# Fitting a minibinder to Immunity protein 53

How do you hold a surface where leucines sit among charged groups and backbone amides? Greasy side chains favor burial, but every polar group stripped of water needs a new partner. That is the problem posed by this helix-and-strand site on Immunity protein 53 of a polymorphic toxin system.

Here is the target: MTVWNLLDLDRALRQSWAADTCSPDNQDDWRPENPALGQCDITALLINDLLGGELMVGEVYLDGAQHGYHWWNRLPSGVELDLTREQFLRGETLSAIRRVVRPPGLRRRVEEYLLLRERVAARLGPLPEPAA

And here is the starting minibinder, 91 residues long: MKVKSKEDFLKKGIDLVIYFDPEKNTITVGPYNEEDGEVVLAVKQNEDGTLNVLAVSERELTDEEKEKLAKALLELFKGVDEVVIEQEVEQ

A model of the two together, with the target as the first chain:
Amino acid sequence: MTVWNLLDLDRALRQSWAADTCSPDNQDDWRPENPALGQCDITALLINDLLGGELMVGEVYLDGAQHGYHWWNRLPSGVELDLTREQFLRGETLSAIRRVVRPPGLRRRVEEYLLLRERVAARLGPLPEPAA
Amino acid sequence: MKVKSKEDFLKKGIDLVIYFDPEKNTITVGPYNEEDGEVVLAVKQNEDGTLNVLAVSERELTDEEKEKLAKALLELFKGVDEVVIEQEVEQ
Repeated sequence: MTVWNLLDLDRALRQSWAADTCSPDNQDDWRPENPALGQCDITALLINDLLGGELMVGEVYLDGAQHGYHWWNRLPSGVELDLTREQFLRGETLSAIRRVVRPPGLRRRVEEYLLLRERVAARLGPLPEPAA
Repeated sequence: MKVKSKEDFLKKGIDLVIYFDPEKNTITVGPYNEEDGEVVLAVKQNEDGTLNVLAVSERELTDEEKEKLAKALLELFKGVDEVVIEQEVEQ
């Protein structure tokens, strides 16, 4: 099992995020200056595969209207890790935050997840098998 | 609001800046933002395998908060030989 520190993960993720891993709803707005835009769900899934723990989800609000969900990680120690919070540039807030049992398999954005995983593996070396 | 200290960290070869929220026990990576955390952590990985961490906050952390931070750093930086943490309190 390979041990990665946060420096390695941050560098690999930032070099791997692109428009083609950005969520469809955000692809037209994706810019290199905000590389984390639209990346939170697949990034959280990848971090869960690498570091274990649980997923966190919150409802995103802007100007009183819900604008989707934000995903991040709760690691085995209980610390929460959020590598994509920086995507929110317009004063978005989170509510209804809860822990989530990871759904089996990949249900959405399979191609984007696999592309992100492939790019990160190219930088960090072979990654452990995805969680069942 | 001691931007000078943060700017010095970013300019002097700091490898990573992260933000710790002791109340939420949350680590965030990215550009500094008041929402990201109360404590700014400047991280430098040295060639000798040590990791230097300078923790900057406007108040001194409690012993419980320091323990939370140490646990988080040990989990996030497994594989380095030694983690050295220094704290600076800004006014």

Nothing has been tested at the bench: all structures and effects on binding are computed. Each mutant is made from the best design so far and compared with it, and changes carry forward only when I say so.

## V29Y

We change the binder's V29 to tyrosine, and the predicted outcome is a decline in binding. This valine, on the second strand, rests against target L6 and L83. Tyrosine keeps L83 and the backbone hydrogen bond to target D82, but trades L6 for D10 and R14. Perhaps the ring is too bulky to settle beside the leucine.

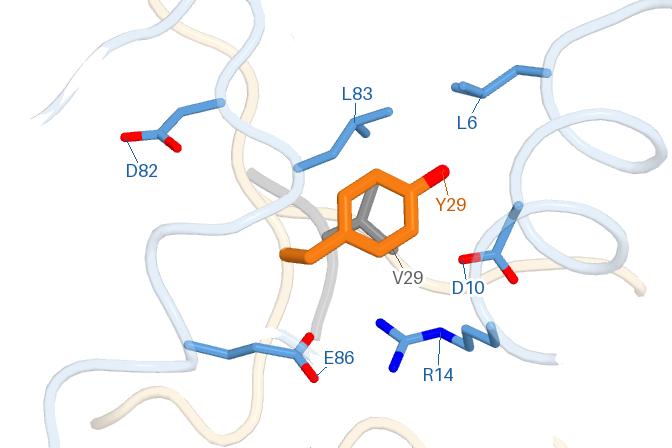
V29Y near target L6, D10, R14 and L83, with the old side chain gray, the new one orange and target residues blue. Here and below, any dashes link polar atoms that lie close in one sampled model; the discussion ignores those that don't recur across predictions.

## Q45E

What Q45E does to binding, in the model, is weaken it. On the binder's third strand, glutamine and glutamate both hydrogen-bond to target N5, so the contacts don't explain the loss. One possibility is the cost of partly desolvating a charge.

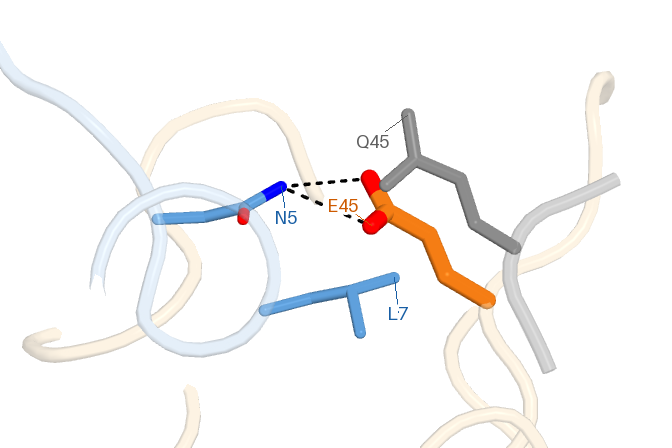
Q45E beside target N5 and L7.

## E75R

Grafting E75R onto the best design so far is predicted to loosen its grip greatly. The glutamate, on the binder's second helix, lies against target L75 and S77, hydrogen-bonding to the serine's side chain and backbone. With arginine, no reliable complex emerges. I suspect this spot needs a hydrogen-bond acceptor, which arginine's side chain cannot supply.

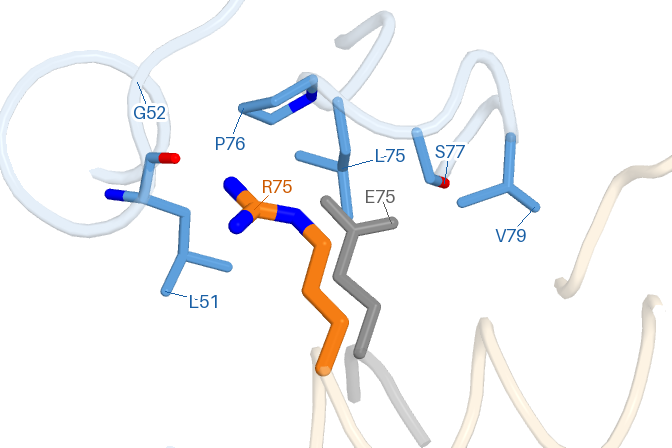
E75R laid onto the earlier design's pose, near target L75, P76 and S77.

## L76I

Taken on its own, L76I appears to disfavor modelled binding strongly. This leucine on the binder's second helix nestles among target L6, L75 and L81. Isoleucine retains only L6, including their backbone hydrogen bond. Elsewhere, binder L16 leaves target D10, and binder V29 loses its backbone bond to D82. The two isomers are similarly greasy, so shape likely matters.

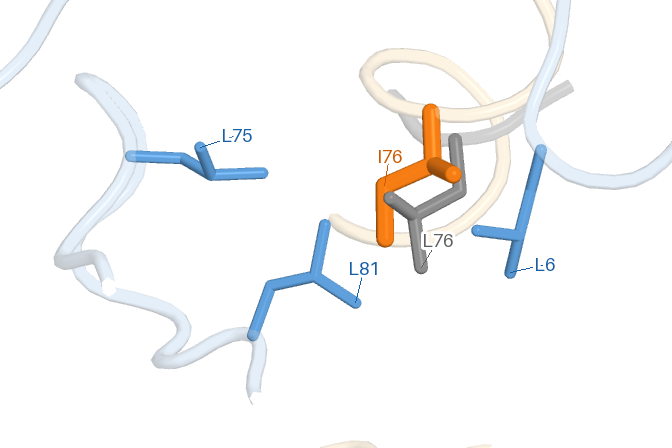
L76I among target L6, L75 and L81.

## N25D, I27V and K44V

I'd call N25D, I27V and K44V together a heavy loser for predicted binding. Binder N25 and I27 pair their backbones with the target's strand at E80 and D82. N25 also hydrogen-bonds to target G78, I27 covers V79 and L81, and K44 has no lasting contact. The mutant cannot be placed with confidence. Losing an amide donor or shortening a greasy side chain could hurt, but we cannot separate the changes.

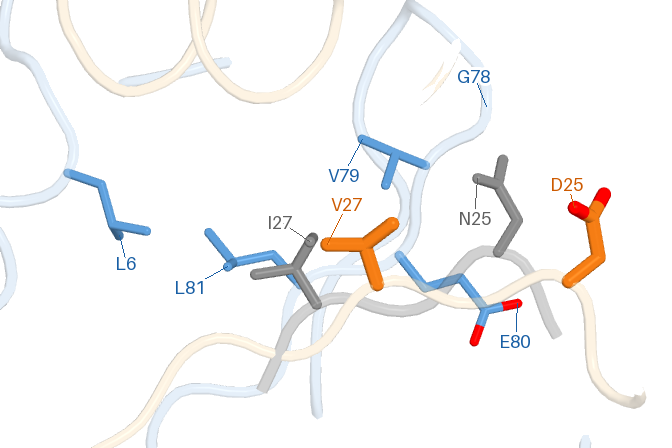
I27V and N25D laid onto the earlier design's pose, along target G78, V79, E80 and L81.

## E75A

E75A probably impairs binding, according to the prediction. The hydrogen bonds to target S77 vanish and the binder shifts, leaving alanine just grazing target L7 and D10. Binder D15, L16 and N25 lose contact with target L7, D10 and V79, respectively. Since a small replacement also suffers, the glutamate itself seems to help position the binder.

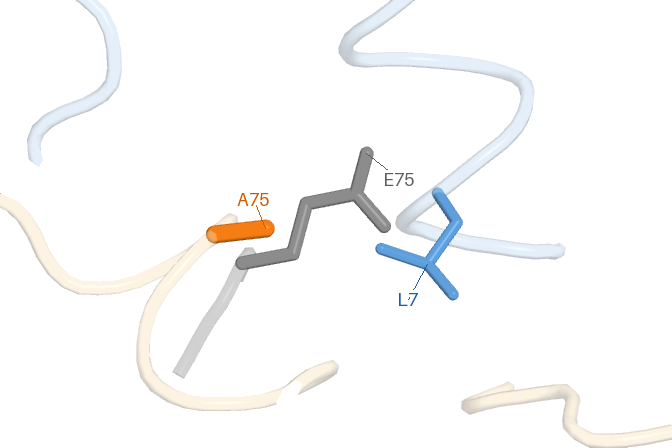
E75A near target L7, with the old binder laid onto the new pose.

## T26I

We change the binder's T26 to isoleucine, and the predicted outcome is an improvement. Both residues lie against target E80 from the second strand, so no new partner explains the gain. Isoleucine suits a strand and may cover the glutamate's methylene groups better. We carry T26I forward in the best design so far.

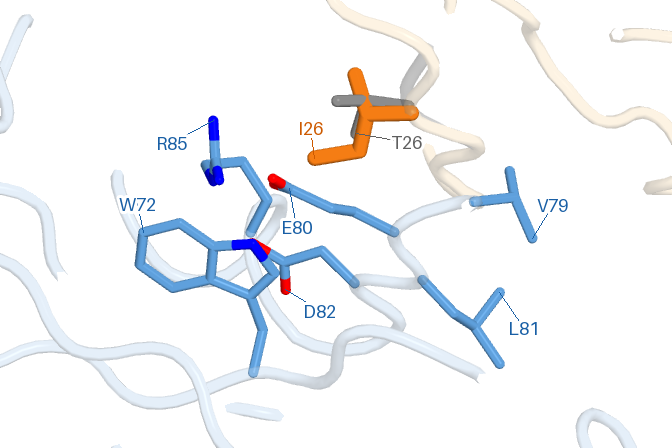
T26I with target W72, E80, D82 and R85 around it.

## L76R

What L76R does to predicted binding is weaken it severely. The binder's leucine sits among target L6, L75 and L81, whereas the arginine mutant finds no convincing placement. A charge would presumably be poorly accommodated in that oily cluster.

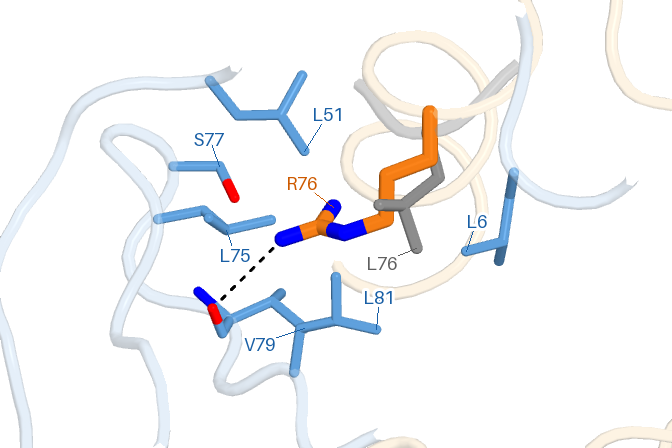
L76R with target L6, L51, L75 and L81.

## V29A

Grafting V29A onto the best design so far leaves its predicted grip about the same. In this background, valine touches only target L83, and alanine does too. Binder Y32 gains contact with target R85, while binder D15 loses a salt bridge to R11. Position 29 seems to tolerate shrinking better than enlargement, but we keep valine.

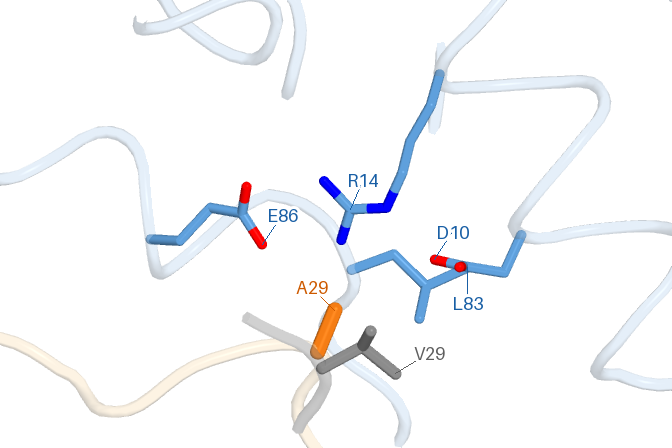
V29A near target D10, R14 and L83.

## N25Y, T28D and L76M

Taken together, N25Y, T28D and L76M appear to disfavor modelled binding strongly. Tyrosine preserves the strand pairing but loses the hydrogen bond to target G78. Aspartate, like the threonine before it, only brushes target D82, bringing like charges close. Methionine reaches the same target leucines but loses the backbone bond to L6. Any of these could contribute, despite some new contacts from binder V29 and E75.

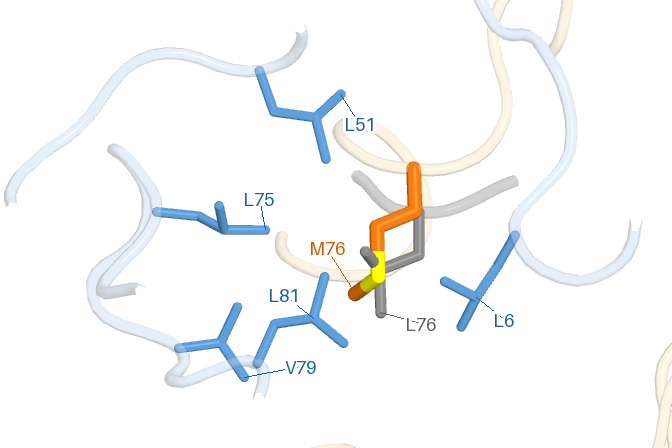
L76M among target L6, L75 and L81.

## A72T

I'd call A72T a big loser for predicted binding. The alanine, on the binder's second helix, sits against target V79. With threonine, the binder docks differently and this position meets target L7 instead. The original fit may leave no room for a branched, polar side chain.

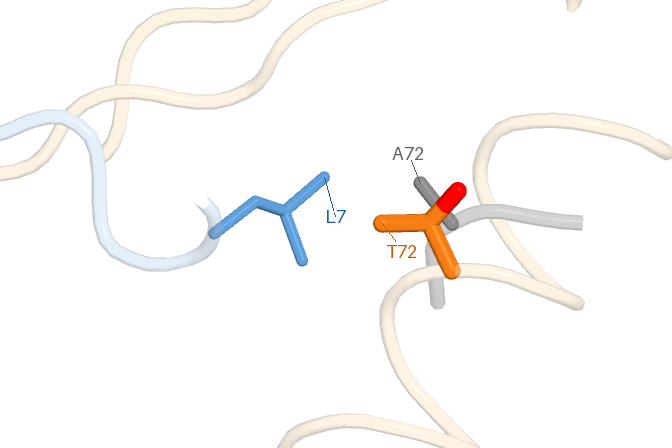
A72T near target L7, with the old binder laid onto the new pose.

## K44D, K71L and D81E

K44D, K71L and D81E together probably improve binding, the model says. None of the original residues has a persistent target contact, and afterward only L71, on the second helix, skims target S77. Binder I18 gains target L7, and T28 settles against D82. Binder L16 moves from L7 and D10 to R14, while D15 loses its salt bridge to R11.

The benefit may be indirect, through this resettling or the more negative charge, and no single change can take the credit. All three join T26I in the best design so far.

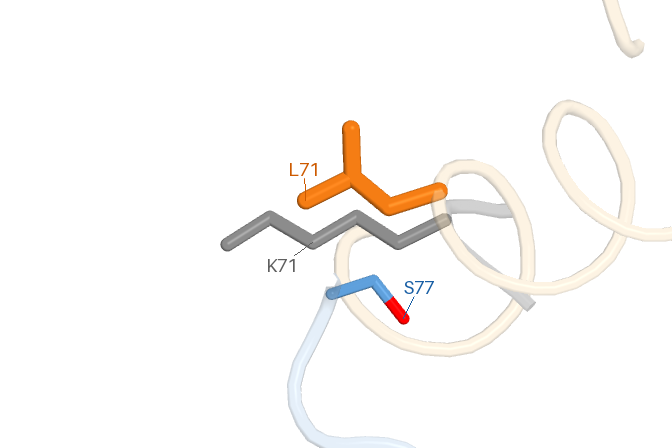
K71L beside target S77.

## N25H, V29G and L76E

We make N25H, V29G and L76E in the binder, and the predicted outcome is a steep decline. No dependable complex is found. Histidine replaces the hydrogen-bond partner of target G78, glycine removes a side chain now touching target L6, D10 and L83, and glutamate brings charge toward L6 and L75. The result with L76R makes me suspect that charge, though this mutant cannot isolate it.

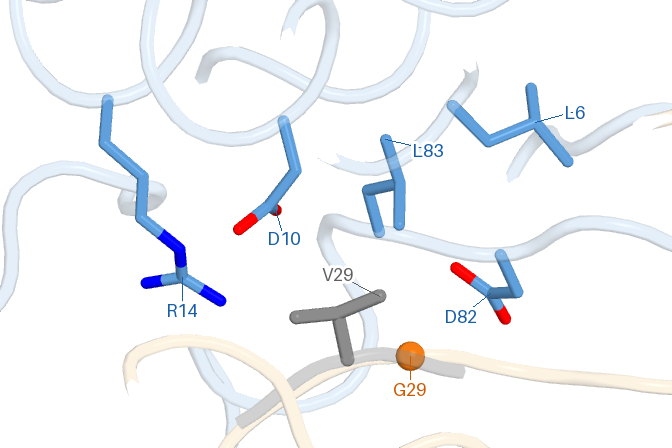
V29G near target L6, D10, R14 and L83.

## I18M, I26L and I27F

What I18M, I26L and I27F do to binding, as computed, is weaken it. Methionine, on the binder's first strand, keeps target L6 but loses L7. Leucine still touches target E80. Phenylalanine keeps the backbone pairing and target V79 but loses L81, and binder K78 parts from target W4. Everything stays hydrophobic, so the combined loss may reflect shape or weaker strand preference.

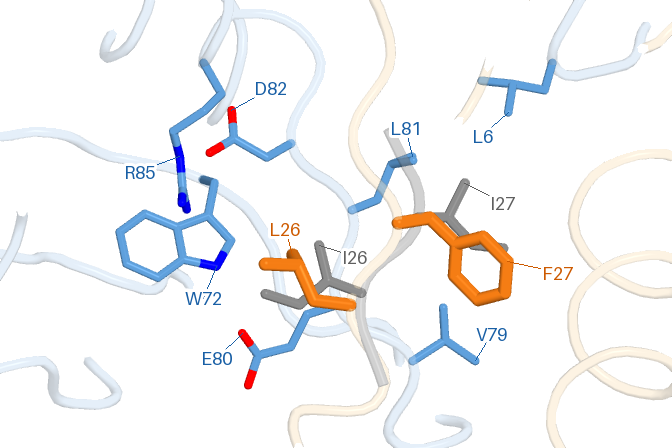
I27F and I26L along target V79, E80, L81 and D82.

## V29L, D36N and L76V

Grafting V29L, D36N and L76V onto the best design so far is expected to loosen its grip. Binder L29 keeps the valine's neighbors but loses its backbone hydrogen bond to target R14. Loop position 36 has no regular contact either way. Binder V76 holds target L6 but loses L75, echoing isoleucine, while binder I18 loses L6 and L16 regains D10. Poorer fit at 29, 76 or both is plausible.

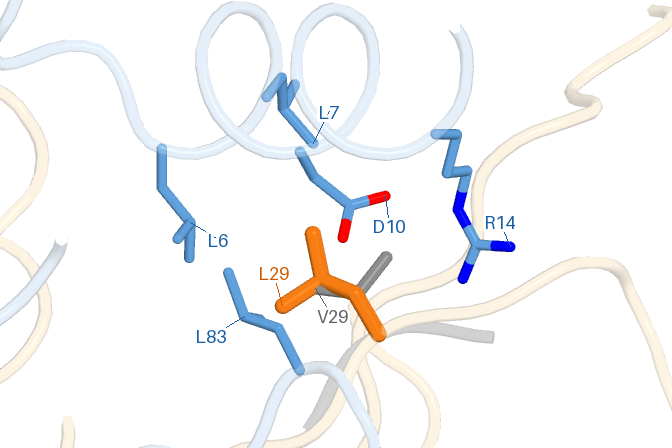
V29L near target L6, D10, R14 and L83.

## I27V, E75L and F77Y

Taken together, I27V, E75L and F77Y appear to disfavor predicted binding strongly, with no trustworthy docking to inspect. Valine shortens the side chain covering target V79 and L81. Leucine cannot reproduce the glutamate's hydrogen bonds to target S77, and tyrosine adds a hydroxyl to the loop residue against target N5 and L6. The earlier changes at binder position 75 make it a suspect, but the blame may be shared.

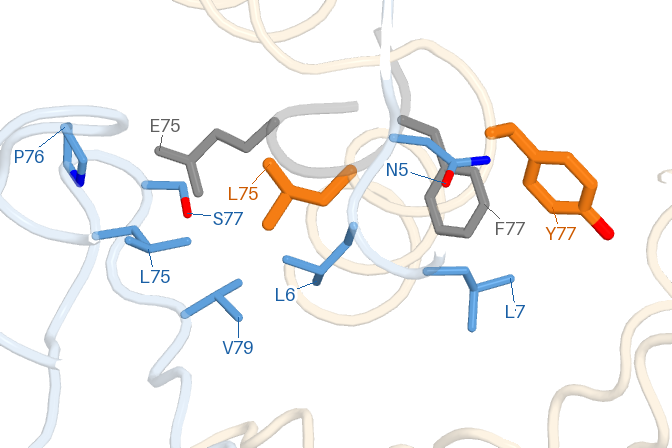
E75L and F77Y laid onto the earlier design's pose, near target N5, L6, L75 and S77.

## What this target wants from a binder

The best design overall carries T26I, K44D, K71L and D81E. It is predicted to bind far better than the start, with a confidently modelled interface.

Here is its sequence: MKVKSKEDFLKKGIDLVIYFDPEKNIITVGPYNEEDGEVVLAVDQNEDGTLNVLAVSERELTDEEKEKLALALLELFKGVEEVVIEQEVEQ

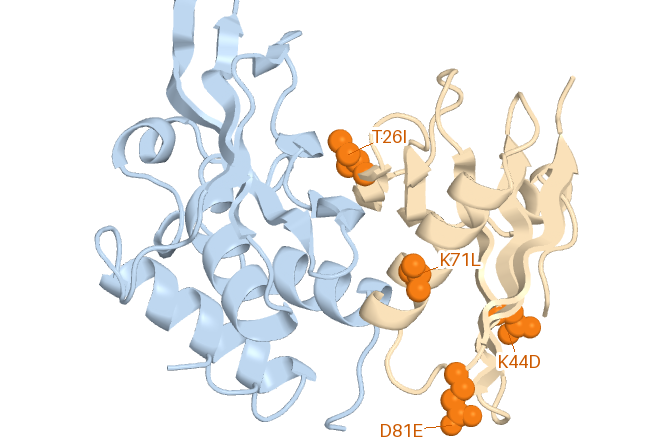
The final complex, with the target pale blue, the binder pale orange and side chains that differ from the start as orange spheres.

The predictions favor a binder strand that pairs with the target's backbone at E80 and D82. Along it, isoleucine is preferred to threonine at 26, and a small hydrophobic residue suits 29. Binder N25 bonding to target G78 and I27 covering V79 and L81 look worth keeping, although they are only ever changed in combination.

On the binder's second helix, the predictions favor a small alanine at 72 against target V79, glutamate at 75 to hydrogen-bond with S77, and leucine at 76 against L6 and L75. Binder I18 and F77 add hydrophobic cover for target L6, and binder E38 forms a salt bridge with R85.

What the predictions discourage is an aromatic ring at binder position 29, a new charge at 45, threonine at 72, removal of the carboxylate at 75, and charge or beta-branching at 76.